Designing a nanobody against thiazole synthase

A leucine on a loop of the target, thiazole synthase, stood out at this site: four side chains of the starting nanobody packed against it. Nearby, three acidic target residues each paired with a binder arginine. All structures and changes in binding described here were computed, not measured in a laboratory.

Target sequence: MRIQLNGEPYEVPAGESVAALLSRLELTGRRVAVELNLDIVPRSQHETTALNEGDQVEVVHAIGGG

Starting nanobody: QLQLQESGPGLVKPSETLSLTCTVSGGPVISSGVRLGWIRQPPGKGLEWIGHIDDSGITNYNPSLENRVTISVDTSKNQFSLKLSSVTAADTAVYYCARRELDELLGEIKIVRGQGTLVTVSS

This is the structural model for those sequences.
């Protein structure tokens, strides 16, 4: 299925979770902020939040350590 | 502190254009790192991203809406708007405006969202 990831078309398996997406991006365990359809997905919900066709996803690295 | 408020008709006839305005108070509608967007929740369904416009005026829309969407900003009124043309009963939903600010140095996303407004498409 196709989503929009950081402004680019991106293909993922149907039913892919946010956690699985982060693993595909090699970001598992890293400090990231995730926006799904203009809503924040808290870290505790990454494994239980599924993606759908046409979703808009932003993944932001916490580089400043903030 | 920033607040967003949706306004517009709660009832729209089929085939007409749904038109909503979001008024931003407590700060500028747009600044560096900001995206202004619309999402909706049809009855009994999850949230659906409609689209957004960024601080350079570049728009990105959900492909499922078949280019029926226009999002625009009016900085003089500190507002942004949604137009969704050729509506059907499937467009009945609670519509939310959102202002997303990205802090690239901290890697943080800040989102302020309106309370939502129900728009019903019906004869």

Residues are numbered sequentially along each chain, not by an antibody scheme.

1. The mutation R100H replaced an arginine in the binder's CDR3 that lay against target Glu35 and formed a salt bridge with it. Predicted affinity decreased sharply, and the nanobody could not be placed reliably. Histidine, shorter and mostly uncharged, probably could not maintain the ion pair.

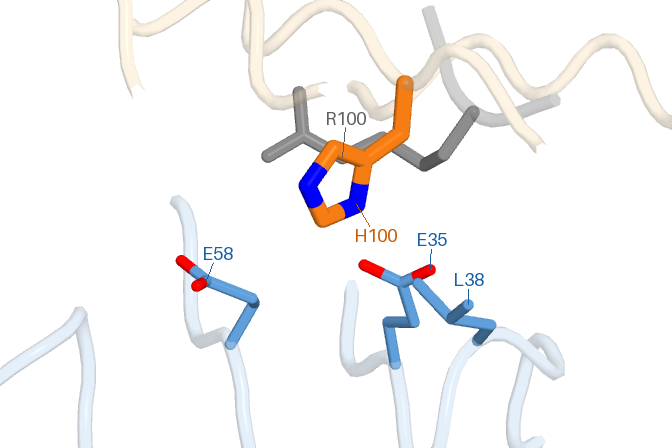
R100H, with the old side chain in gray, the new one in orange, and target Glu35, Leu38 and Glu58 in blue. Only one of the repeated predictions is pictured each time, with dashes for its possible hydrogen bonds; the text follows the consensus of the predictions, so the two can differ.

2. In CDR1, R35Y changed the arginine paired with target Glu58. The variant was predicted to bind worse. Its position on the target was uncertain, but a likely cause was that tyrosine offered the carboxylate no positive charge.

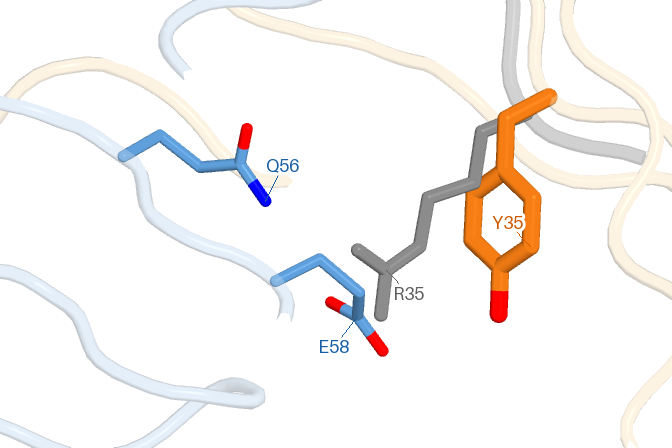
R35Y beside target Gln56 and Glu58.

3. L105N and I111Y came together in CDR3. Leu105 had made a backbone-to-backbone hydrogen bond with target Gly64, and Ile111 had rested on target Leu38, Asp39 and Ile40. The pair was expected to hurt greatly. No dependable complex emerged; tyrosine may have been too bulky, but neither mutation was tested alone.

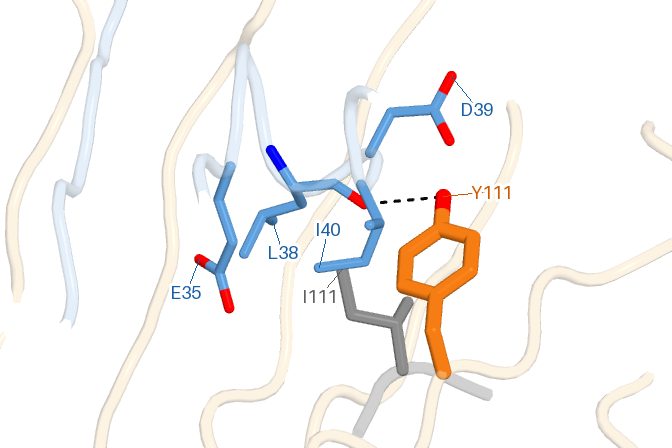
I111Y near target Glu35, Leu38, Asp39 and Ile40.

4. I109W enlarged a CDR3 residue lying on the target's strand residues Ala33, Glu35 and Val60. This was predicted to impair binding. The model found no clear placement, perhaps because the broad indole ring did not fit where isoleucine had.

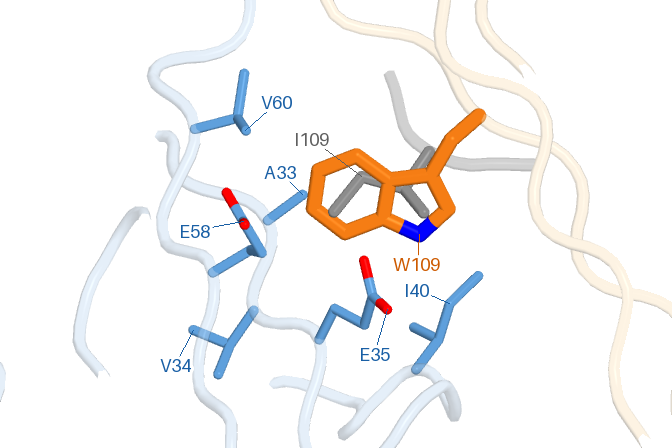
I109W with target Ala33, Val34, Glu35, Ile40, Glu58 and Val60.

5. L105K put lysine at the binder position whose backbone bonded to target Gly64. Predicted affinity stayed about level, and the mutation was not kept. Lysine only grazed target Ala62, Ile63 and Gly64, suggesting that the earlier hydrogen bond contributed little.

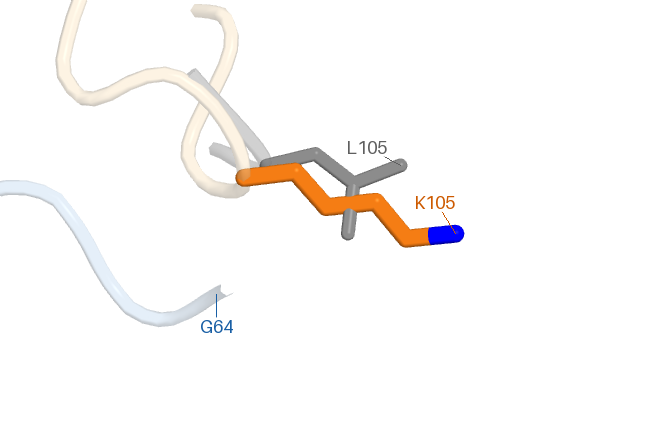
L105K next to target Gly64.

6. I111A shortened the side chain that touched target Leu38, Asp39 and Ile40. Predicted affinity increased, making this the best design so far. Alanine still met Asp39 and Ile40, while binder His52 gained contact with target Leu38 and binder Ile109 left target Val60. The smaller residue may have let the target's loop settle more comfortably against the nanobody.

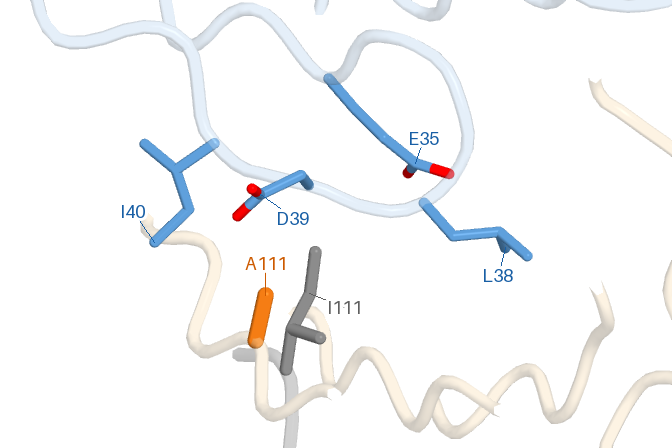
I111A facing target Glu35, Leu38, Asp39 and Ile40.

7. D103E lengthened an acidic CDR3 residue that had no lasting contact with the target. Predicted binding was essentially unchanged, so aspartate stayed. Glutamate found no steady partner either, which probably explained the indifference.

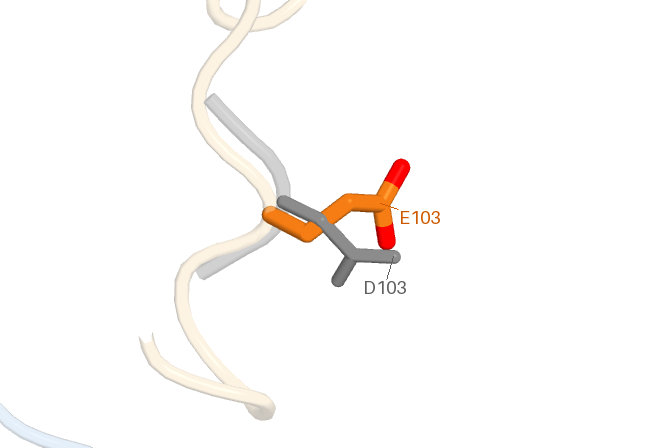
D103E, with no target residue close enough to draw.

8. This trial combined H52Y in CDR2 with G107V in CDR3. His52 had packed against target Leu38 and Gln56, while Gly107 had only brushed target Ala33, Val60, His61 and Ala62. By the model, the variant was less likely to bind. Tyrosine kept histidine's partners, and valine reached target Arg31, Val32, Val60 and Ala62. Binder Trp49 and Asn60 gained hydrogen bonds to the target's Gly54 backbone and Gln4, respectively, but binder Ala98 lost target Leu38. These contacts did not readily explain the decline.

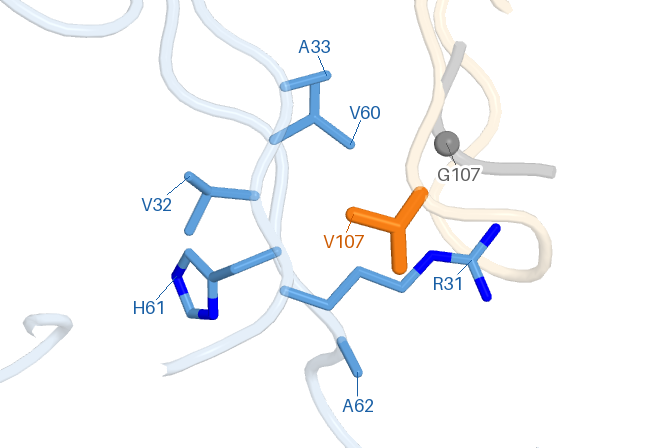
G107V among target Arg31, Val32, Ala33, Val60, His61 and Ala62.

9. V29I altered a CDR1 residue with no stable target contact, and G107I replaced the glycine that skimmed the target around Val60. The variant was predicted to bind better, and both mutations were carried forward. Ile107 packed against target Arg31, Val32, Ala33, Val60, His61 and Ala62, and binder Ile109 added target Val34. Since Ile29 remained without a partner, filling the space at 107 was the likelier cause, though it was not isolated.

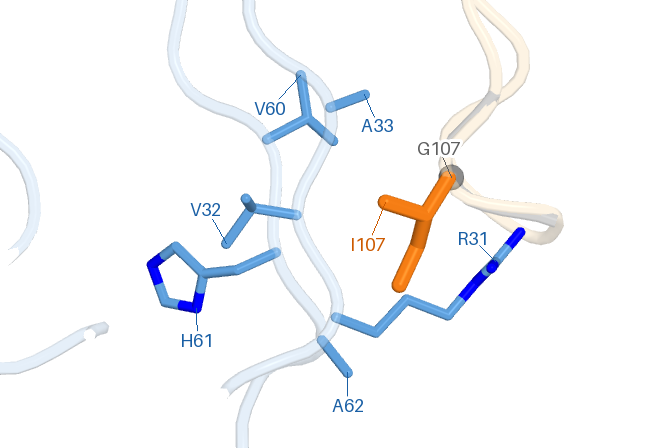
G107I among target Arg31, Val32, Ala33, Val60, His61 and Ala62.

10. R35T and I107W changed the binder's partner for target Glu58 and the isoleucine newly seated by target Arg31 and Val60. Predicted affinity fell steeply, with no trustworthy pose. Lost charge, excess bulk or both could have been responsible.

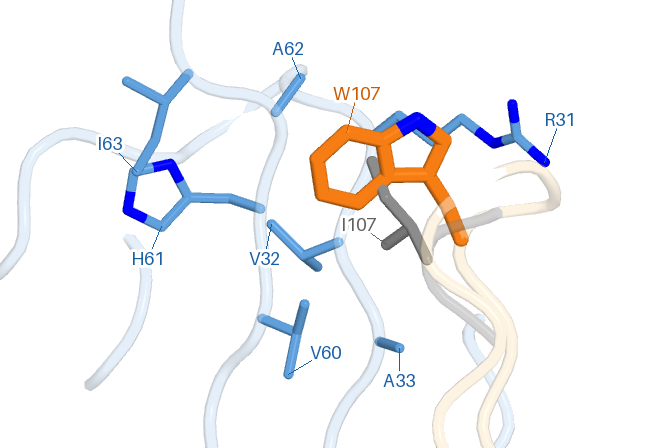
I107W with target Arg31 to Ala33 and Val60 to Ile63.

11. E108I made a CDR3 position hydrophobic where glutamate had only lightly touched target Ala33. The mutation was predicted to impair binding severely. The complex became uncertain, and so faint an original contact did not explain the loss. Glutamate may have supported the shape of the binder's loop.

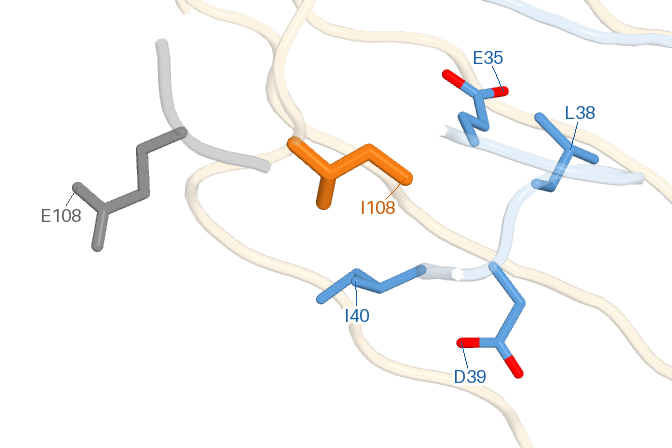
E108I laid onto the earlier design's pose, with target Glu35, Leu38, Asp39 and Ile40.

12. I109V trimmed one carbon from the side chain spanning target Ala33, Val34, Glu35 and Ile40. The variant was predicted to bind far worse. Valine retained only Ile40, and binder Ala111 lost its own contact with that residue. Together with the tryptophan result, this suggested a space closely matched to isoleucine.

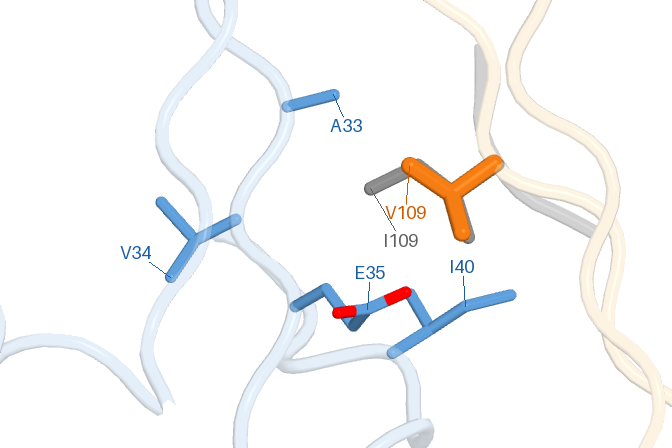
I109V against target Ala33, Val34, Glu35 and Ile40.

13. L102I reshaped a CDR3 leucine beside target Val60, while I109T replaced the isoleucine covering target Ala33 to Glu35 and Ile40. By the model, binding became much less likely, and no reliable arrangement was found. Threonine, as short as valine and more polar, plausibly fitted poorly, although L102I may have contributed.

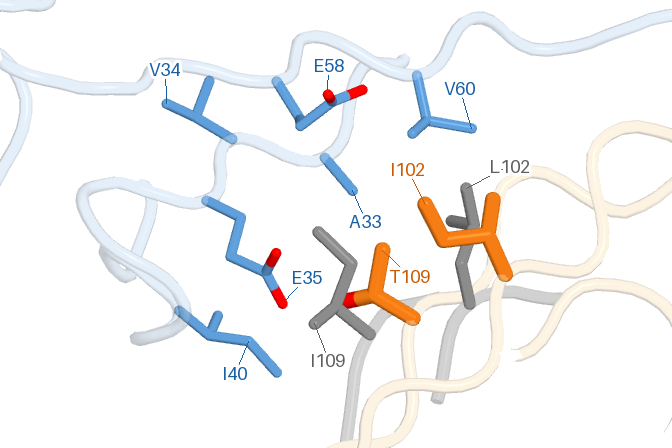
I109T and L102I near target Ala33, Val34, Glu35, Ile40, Glu58 and Val60.

14. I107L moved the branch point of the side chain touching target Arg31 to Ala33 and Val60 to Ala62. It was predicted to improve binding and joined the best design so far. Leucine touched only Arg31, Val60 and His61 there, but binder Pro63 gained target Gln4 and binder Arg100 gained target Leu38. Binder Ala111 now sat on target Asp39 instead of Ile40. Leucine's shape may have allowed better seating across the whole interface.

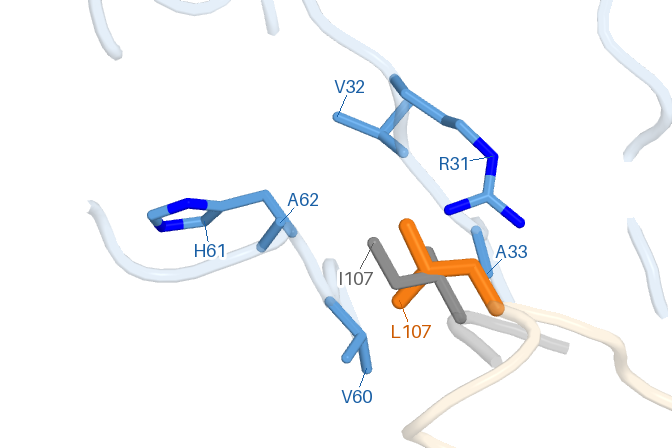
I107L beside target Arg31, Val32, Ala33, Val60, His61 and Ala62.

15. A111I restored the original residue where alanine touched target Asp39. A large decrease in predicted affinity followed. Isoleucine again covered target Leu38, Asp39 and Ile40, but binder Ile39 lost target Asn37, and binder His52 and Arg100 both lost Leu38. As trial 6 had suggested, bulk here seemed to hold the target's loop away from its other partners.

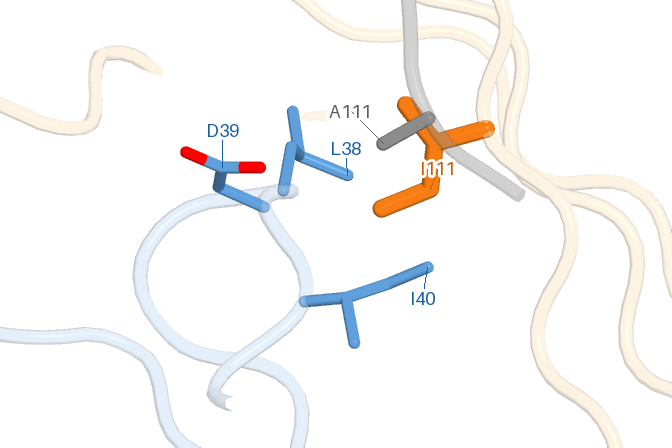
A111I facing target Leu38, Asp39 and Ile40.

16. L107H placed a polar ring where leucine met target Arg31, Val60 and His61. This was expected to hurt badly. Histidine lay against target Val60, His61 and Ala62 and hydrogen bonded to the Ala62 backbone, but gave up Arg31. Binder Arg100 and Ala111 also parted from target Leu38 and Asp39, respectively. The new bond apparently could not make up for the lost packing.

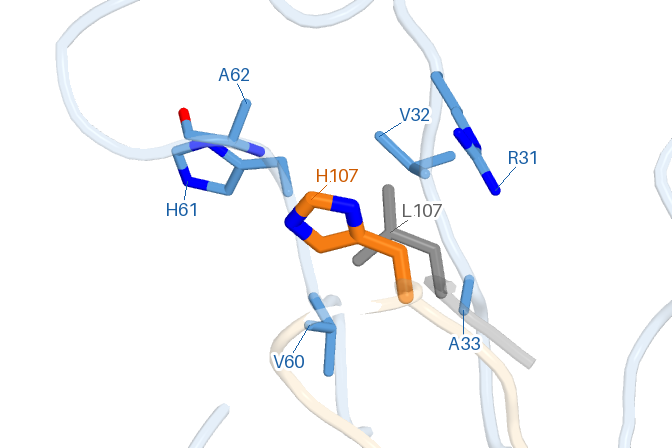
L107H beside target Arg31, Val32, Ala33, Val60, His61 and Ala62.

17. L102Q was paired with I109V. Binder Leu102 by then only grazed target Val60, whereas Ile109 still covered target Ala33, Val34, Glu35 and Ile40. The variant was predicted to bind much worse and had no convincing pose. Valine alone had been very costly in trial 12, so glutamine's share could not be judged.

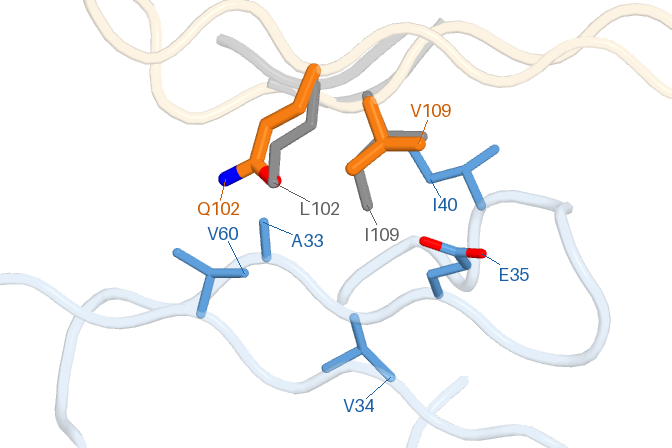
I109V and L102Q laid onto the earlier design's pose, with target Ala33, Val34, Glu35, Ile40 and Val60.

The best design overall came from trial 14 and carried V29I, G107L and I111A. It was predicted to bind far better than the starting nanobody, with a confidently modelled interface.

Final nanobody: QLQLQESGPGLVKPSETLSLTCTVSGGPIISSGVRLGWIRQPPGKGLEWIGHIDDSGITNYNPSLENRVTISVDTSKNQFSLKLSSVTAADTAVYYCARRELDELLLEIKAVRGQGTLVTVSS

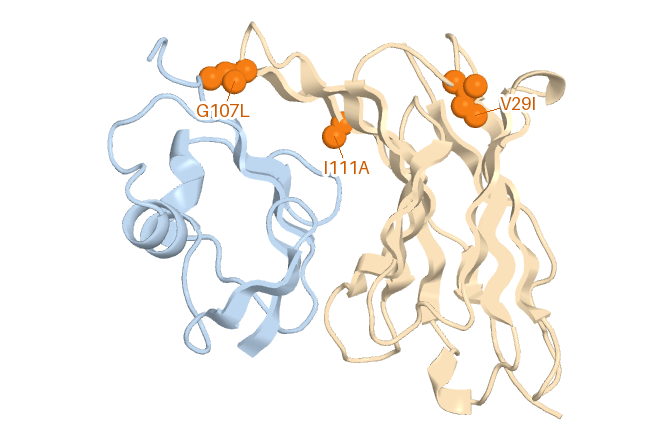
The final complex, with the target in pale blue, the binder in pale orange and side chains that differ from the start as orange spheres.

For this target, the predictions favored arginines at binder positions 35 and 100, opposite target Glu58 and Glu35. Target Leu38 was surrounded by binder Ile39, Trp49, His52, Ala98 and Arg100, an arrangement that fared best with a small alanine at 111. Along CDR3, they favored isoleucine at 109, across target Ala33 to Glu35 and Ile40, and an aliphatic residue at 107, preferably leucine, against target Arg31, Val60 and His61. Glutamate at binder position 108 was worth keeping despite its slight contact, while 103 and 105 tolerated the single mutations tried. The changes to avoid, by the model, were removing either of those arginines, adding bulk at 111, making 109 larger or smaller, and placing a polar ring at 107.